A leucine flanked by two glutamates marks this site on a carrier domain-containing protein from Rhodoplanes elegans. It lies in an acidic helical stretch, and the site extends to a loop near the start of the chain. The binder is a 70-residue minibinder built around β-strands.

Target sequence: MDGTVMSHLTTPMRILDQAQPATRQEQVMVHPKQTAADQVRAVLCSVVSYEPDEITDDRTLYSLHADELEVDEIAVRLEIEFGVRIGADAVSGDTTVAELIATVVGRLEAA

Starting binder: PPPLYARKVERSADGRTWTLEFDDRTMTVPVEALRPYDGVVYYVIVEDDGHIYLVLIKARSMRAQARRIN

Predicted starting complex, target first:
Amino acid sequence: MDGTVMSHLTTPMRILDQAQPATRQEQVMVHPKQTAADQVRAVLCSVVSYEPDEITDDRTLYSLHADELEVDEIAVRLEIEFGVRIGADAVSGDTTVAELIATVVGRLEAA
Amino acid sequence: PPPLYARKVERSADGRTWTLEFDDRTMTVPVEALRPYDGVVYYVIVEDDGHIYLVLIKARSMRAQARRIN
């Protein structure tokens, strides 16, 4: 039988291809304002330990217990999900859920 | 799920890779694969051990995290 030994002590990590913004095109075609708000809350839920109905408009990201890196993660997730540019200048721990939604919607409408 | 926080973040001597040491694994990310979020934070999506992670690197503060997203 072949003498192949499993010589890999760890499986090599693979970079996934993210060069094509096809999701960006689809998101531009399919995002009414209400759907965008639901999607923003879903991203928040994936980062913080709250249900979507607990993530109310007046809460800041800090009050949802997002730390500095998690605030950046939320913004990155939203850029990926919606295919828009948000940038660190538009989002901080002091940003409320309502402000975050308005930023995303505004960027979609400007695109 | 909670993210993995890197205990150690190093850029290679030739500047071409980042090495991220977590409690139970090491991730090595080519600089060319990183996408900028801004001038401070970079990200990449990777597959490691059958899971998909969003990796963030905050280069100036030498911090990084990886969150499973699948």

All structures here are computed, and every verdict on binding is a prediction drawn from a modelled interface, not a measurement. Each candidate carries mutations in the binder and is compared with the baseline, the best design so far.

Problem: Binder R67, on strand 6, touches target V47 and forms salt bridges with E70 and E73. What does R67E do?

Solution: Predicted affinity falls sharply, and the candidate cannot be placed reliably on the target. Reversing the charge probably turns attraction to the two glutamates into repulsion.

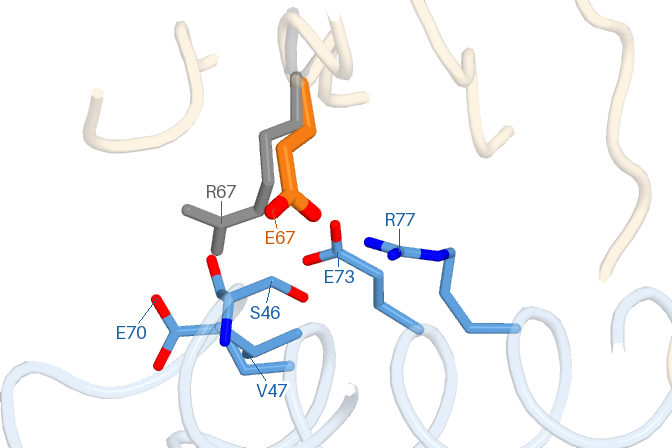
R67E laid onto the earlier pose near target V47, E70 and E73, with the old side chain gray, the new one orange and target residues blue. The close-ups each come from a single predicted structure, whose polar contacts are dashed; the text goes by what most predictions agree on, which may be fewer bonds.

Problem: The binder's loop residue R35 touches target Q18, and its L56, on strand 5, lies against target D72 and E73. How does R35K/L56N fare?

Solution: It scores far below the baseline, with no dependable binding pose. Lysine keeps the charge, whereas asparagine puts a polar amide where leucine covered the helix. That makes L56N the likelier cause, though neither mutation is tested alone.

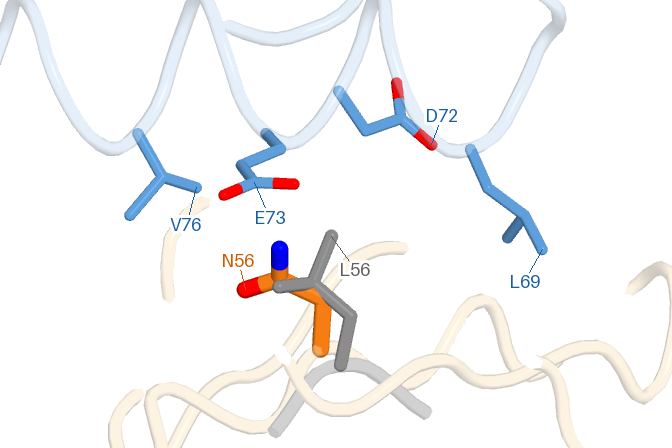
L56N beside target L69, D72, E73 and V76.

Problem: Binder D48, on strand 4, touches target M13, while L54, on strand 5, rests on target V76 and R77. What follows from D48L/L54F?

Solution: The candidate is probably a poorer predicted binder. L48 additionally reaches target T11 and F54 reaches E73, but binder R67 now sits near the like charge of target R77. These contacts give no clear explanation.

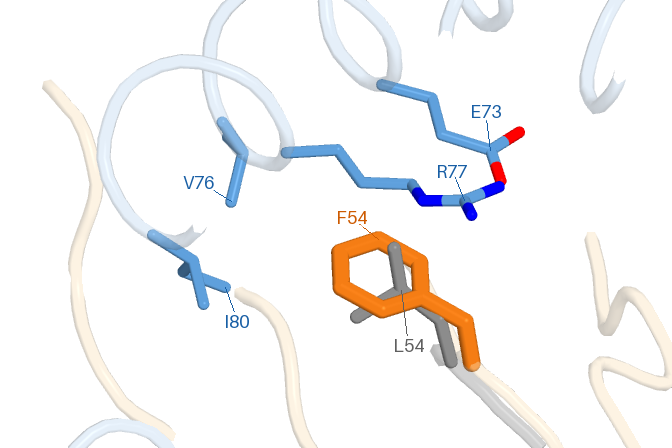
L54F among target E73, V76, R77 and I80.

Problem: Binder Q65, on strand 6, touches target L69 and hydrogen-bonds to E73. What is the effect of Q65M?

Solution: Predicted affinity rises greatly, and this becomes the baseline. M65 lies against target L69 and E73 without the hydrogen bond. A nonpolar side chain likely covers the leucine better than an amide does. The gain comes even though binder R67 is again near target R77.

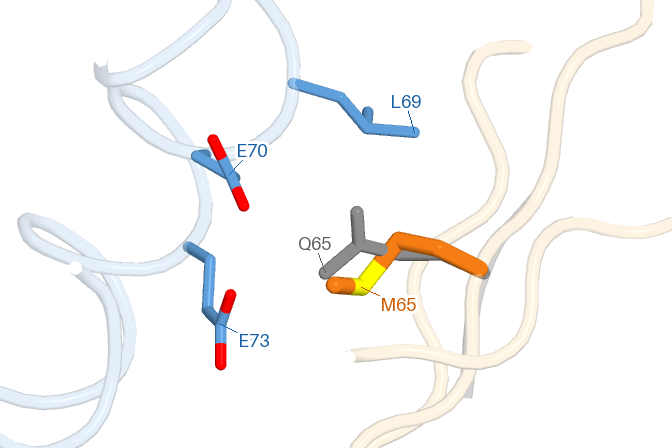
Q65M next to target L69, E70 and E73.

Problem: In the baseline, the binder's loop residue Y5 hydrogen-bonds to target D67 and touches L69. How does Y5G compare?

Solution: The mutation is predicted to be damaging. G5 makes no lasting contact with the target. With no side chain, glycine presumably cannot reach the acidic patch, and it may also loosen the loop.

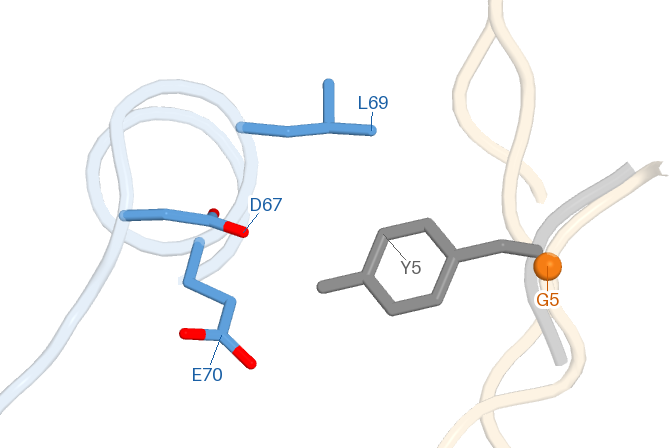
Y5G near target D67, L69 and E70.

Problem: Binder Y5 meets target D67 and L69, and binder I45, on strand 4, touches target L16 and pairs with its backbone. What comes of Y5R/I45Q?

Solution: The candidate scores above the baseline and replaces it. R5 forms salt bridges with target D67 and E70, while Q45 keeps both the backbone pairing and the contact with L16. Binder R35 also gains a hydrogen bond to the backbone of target Q18. Charge matching at position 5 is a plausible reason, but the pair shares the credit.

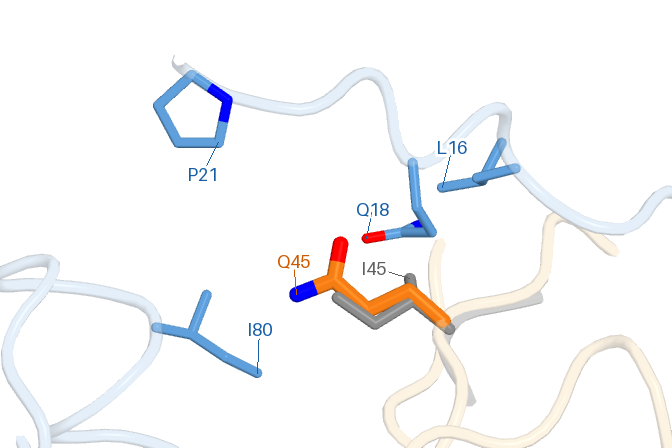
I45Q near target L16, Q18, P21 and I80.

Problem: Binder Y43, on strand 4, covers target V76 and I80. Binder R67 bridges to target E70 and E73 and hydrogen-bonds to the backbone of S46. What happens with Y43E/R67K?

Solution: This is a much poorer predicted binder, and its position on the target is uncertain. Glutamate puts a charge against a nonpolar patch, and lysine lacks arginine's broad hydrogen-bonding group. Either could be responsible.

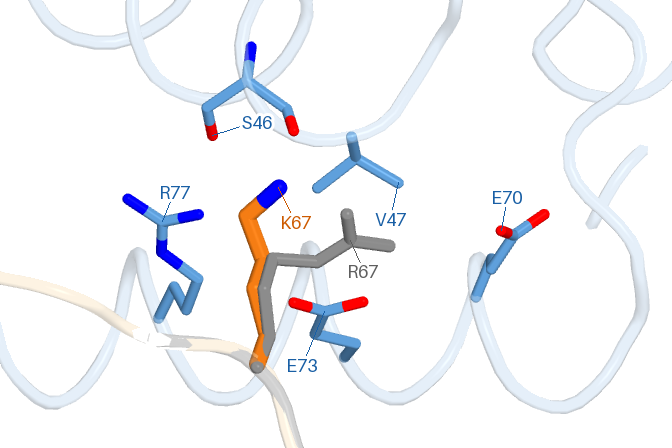
R67K laid onto the earlier pose near target S46, V47, E70 and E73.

Problem: Binder R5 pairs with target D67 and E70, and binder L54 touches target V76 and R77. Where does R5L/L54F land?

Solution: It scores below the baseline. L5 loses steady contact with the target, while F54 spreads onto target E73 and I80. The lost salt bridges may explain the drop, although L54F has now appeared in two candidates without a predicted gain.

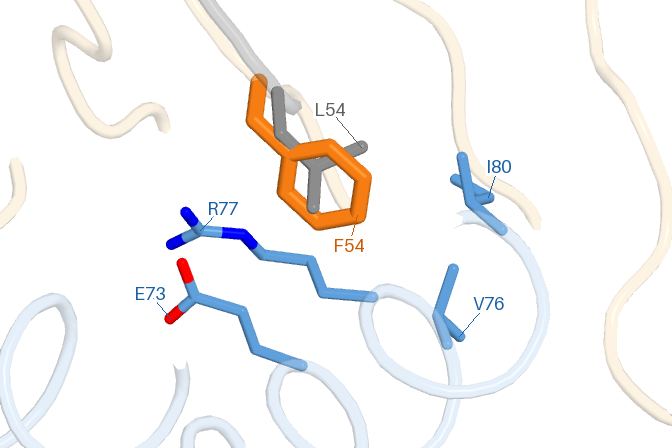
L54F against target E73, V76, R77 and I80.

Problem: The binder's loop residue Y37 nestles among target D72, A75, V76, E79, G87 and A88 and hydrogen-bonds to the backbone of the last two. Binder V44, on strand 4, touches target I15. What does Y37S/V44G do?

Solution: Predicted affinity drops steeply, and no reliable pose emerges. Serine is probably too small to fill the tyrosine's niche, and glycine may weaken the strand that pairs with the target loop. Their effects cannot be separated here.

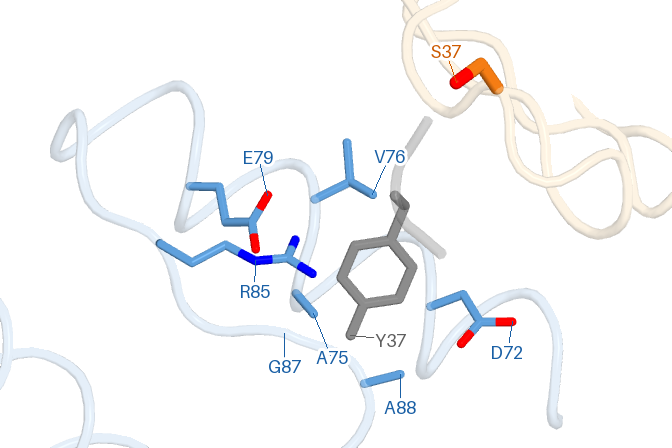
Y37S laid onto the earlier pose among target A75, V76, E79, G87 and A88.

Problem: Binder Y43 lies on target V76 and I80, and binder I52, on strand 5, touches target L16. How does Y43F/I52Y perform?

Solution: The pair is predicted to be damaging. Both new residues keep the old partners, though binder R35 loses its hydrogen bond to target Q18 and binder Y37 loses touch with target D72. The contacts do not show whether the missing hydroxyl or the added bulk is at fault.

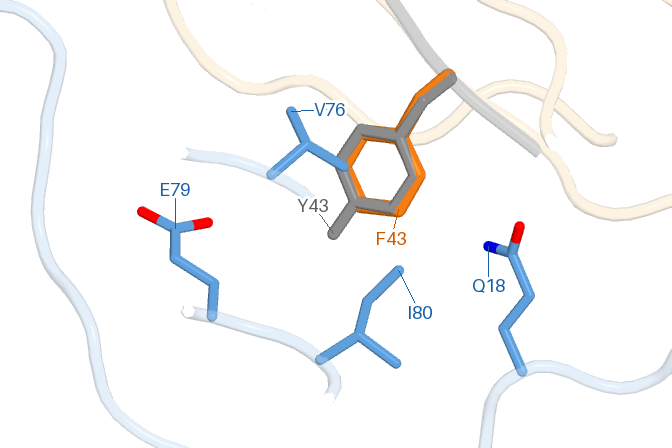
Y43F beside target Q18, V76, E79 and I80.

Problem: Binder E47, on strand 4, pairs with the backbone of target R14, forms a salt bridge with its side chain and touches L16. What about E47L?

Solution: The mutation is predicted to be tolerated, with about the same result, and the baseline stays. L47 gives up the salt bridge but keeps the backbone pairing and lies against target R14 and L16. This suggests that the charge is dispensable here.

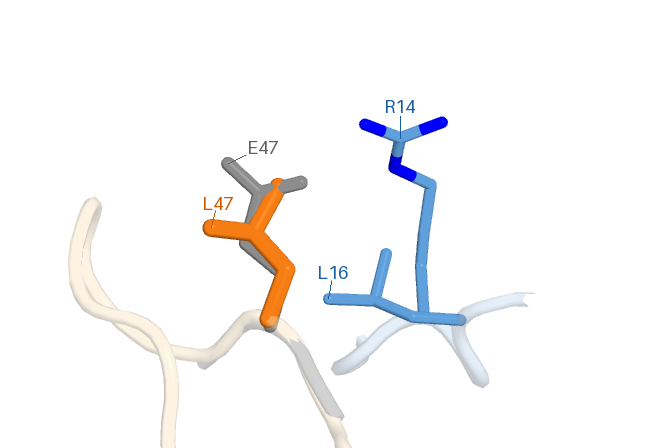
E47L alongside target R14 and L16.

Problem: Binder R5 bridges to target D67 and E70, and binder V46, on strand 4, touches target M13. What results from R5F/V46I?

Solution: The candidate scores far below the baseline. F5 rests on target D67 and L69, and I46 adds a contact with target I15. An uncharged ring probably cannot replace the salt bridges, though the larger isoleucine may contribute to the loss.

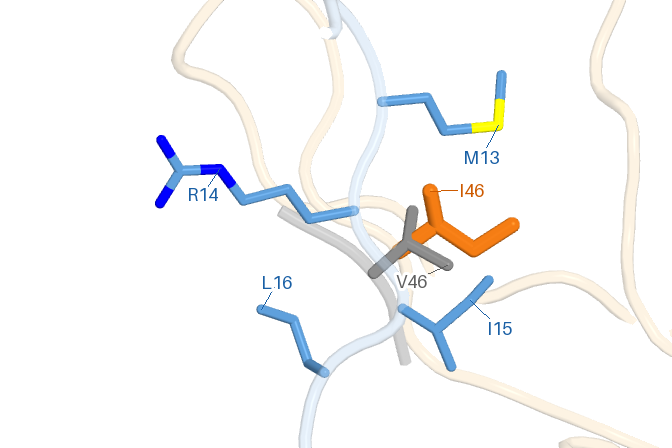
V46I near target M13, R14, I15 and L16.

Problem: The binder's loop residue D38 touches target A88. Its K58, on strand 5, forms salt bridges with target E68 and D72 and touches L69. How does D38V/K58L do?

Solution: Predicted affinity falls a long way. V38 still meets target A88 and L58 still meets L69, but the salt bridges vanish, as do the hydrogen bonds from binder Y37 to target G87 and A88. Removing the positive charge may cost directly, while valine may disturb neighbouring Y37.

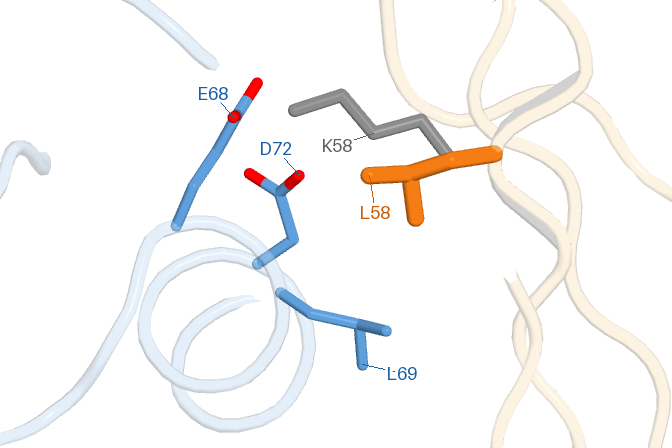
K58L facing target E68, L69 and D72.

Problem: Binder L56 lies against target L69, D72 and E73, while the binder's loop residue I69 only grazes target R77. What is the outcome of L56R/I69M?

Solution: It is predicted to be severely damaging, and the modelled complex becomes unreliable. Despite the nearby acids, arginine may be too long and polar for this spot. The earlier candidate with L56N also suggests a need for a nonpolar residue, but both carry a second mutation.

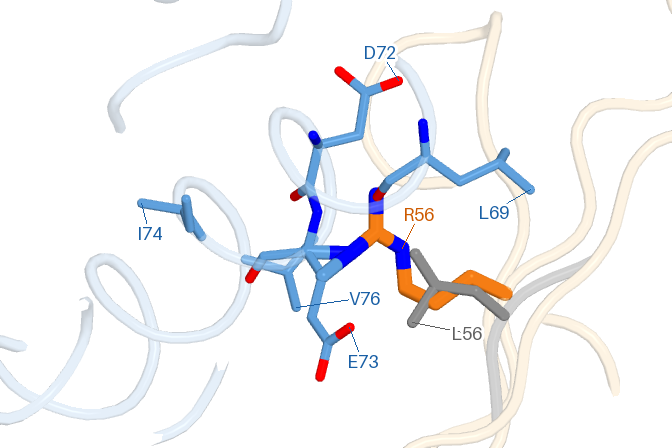
L56R near target L69, D72, E73 and V76.

Problem: Binder R5 pairs with target D67 and E70, and binder A64, on strand 6, has only marginal contact with target L69. What does R5S/A64L bring?

Solution: It makes a poorer predicted binder. S5 has no steady target partner, L64 remains peripheral, and binder K58 loses its salt bridge to target D72. Serine is likely too short to engage the acids, and the leucine adds little in return.

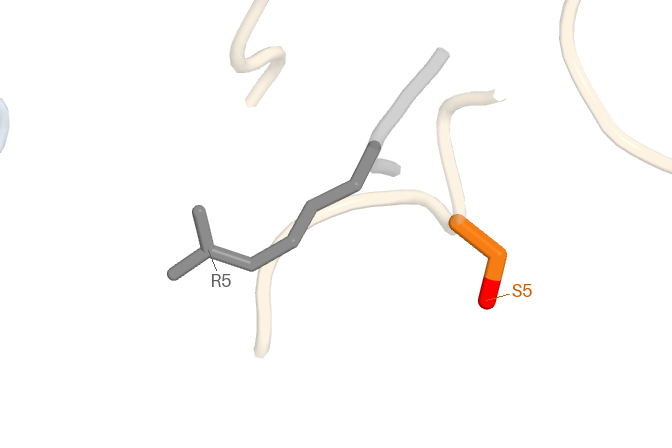
R5S with the old binder laid onto the new pose, and no target residue close enough to be drawn.

Problem: Binder V44 touches target I15, and binder M65 touches target L69 and E73. How does V44T/M65L compare?

Solution: The pair is predicted to be advantageous and becomes the baseline. T44 hydrogen-bonds to target Q18, while L65 rests on target L69 alone. Threonine keeps valine's strand-friendly branching and adds a hydroxyl, and leucine keeps position 65 nonpolar. Either or both may account for the gain.

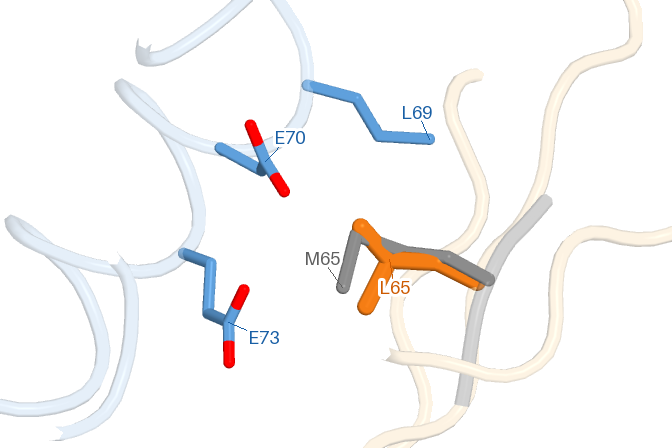
M65L beside target L69, E70 and E73.

Problem: The binder's loop residue A33 touches target I15, and its Y37 sits between the target helix and G87 and A88. What happens with A33V/Y37H?

Solution: The candidate scores below the baseline. V33 has no lasting target contact. H37 hydrogen-bonds to target E79 and the backbone of I86 but loses the bonds to G87 and A88. Weaker contact at either position could explain the decline.

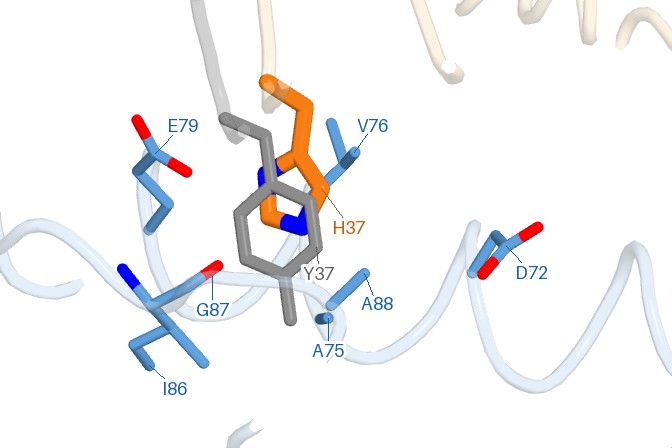
Y37H among target A75, V76, E79, I86 and G87.

Problem: Binder Y37 touches target D72, A75, V76 and E79 and hydrogen-bonds to the backbone of R85, G87 and A88. What does Y37H do alone?

Solution: Predicted affinity falls. H37 keeps most of these neighbours and gains a hydrogen bond to target E79, but it no longer reaches D72 or bonds to G87 and A88. Tyrosine's greater length and its hydroxyl seem to suit this niche better.

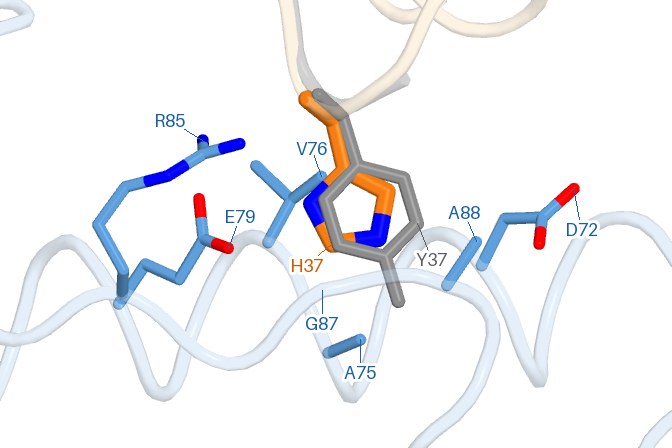
Y37H among target D72, A75, V76, E79, G87 and A88.

The best design carries Y5R/V44T/I45Q/Q65L. It scores far above the starting binder, and its interface is predicted with confidence.

Final binder: PPPLRARKVERSADGRTWTLEFDDRTMTVPVEALRPYDGVVYYTQVEDDGHIYLVLIKARSMRALARRIN

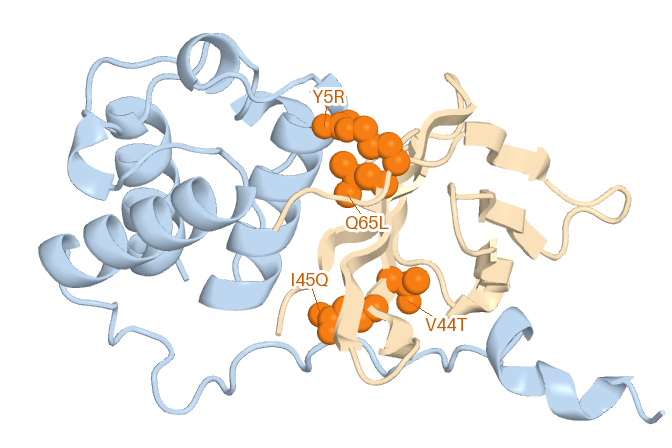
The whole final complex, with the target pale blue, the binder pale orange and the side chains that differ from the start shown as orange spheres.

Against this target, the predictions favor positive charges facing the acids and nonpolar side chains covering the helix surface. Binder R5 serves target D67 and E70, binder K58 serves E68 and D72, and binder R67 serves E70 and E73. Between them, target L69 favors methionine or leucine at binder position 65, with binder L56 alongside. Target V76 is covered by binder L54 and Y43, and binder Y37 fills the niche by target G87 and A88.

Strand 4 of the binder pairs with the backbone of target R14 and L16. Side chains seem freer here, as position 47 accepts glutamate or leucine, and the best design has polar T44 and Q45.

The predictions most directly argue against an acid at binder position 67, glycine at 5 and histidine at 37. Paired mutations also caution against uncharged residues at 5 or 58, polar ones at 56, an acid at 43, and larger side chains added merely to touch more of the target.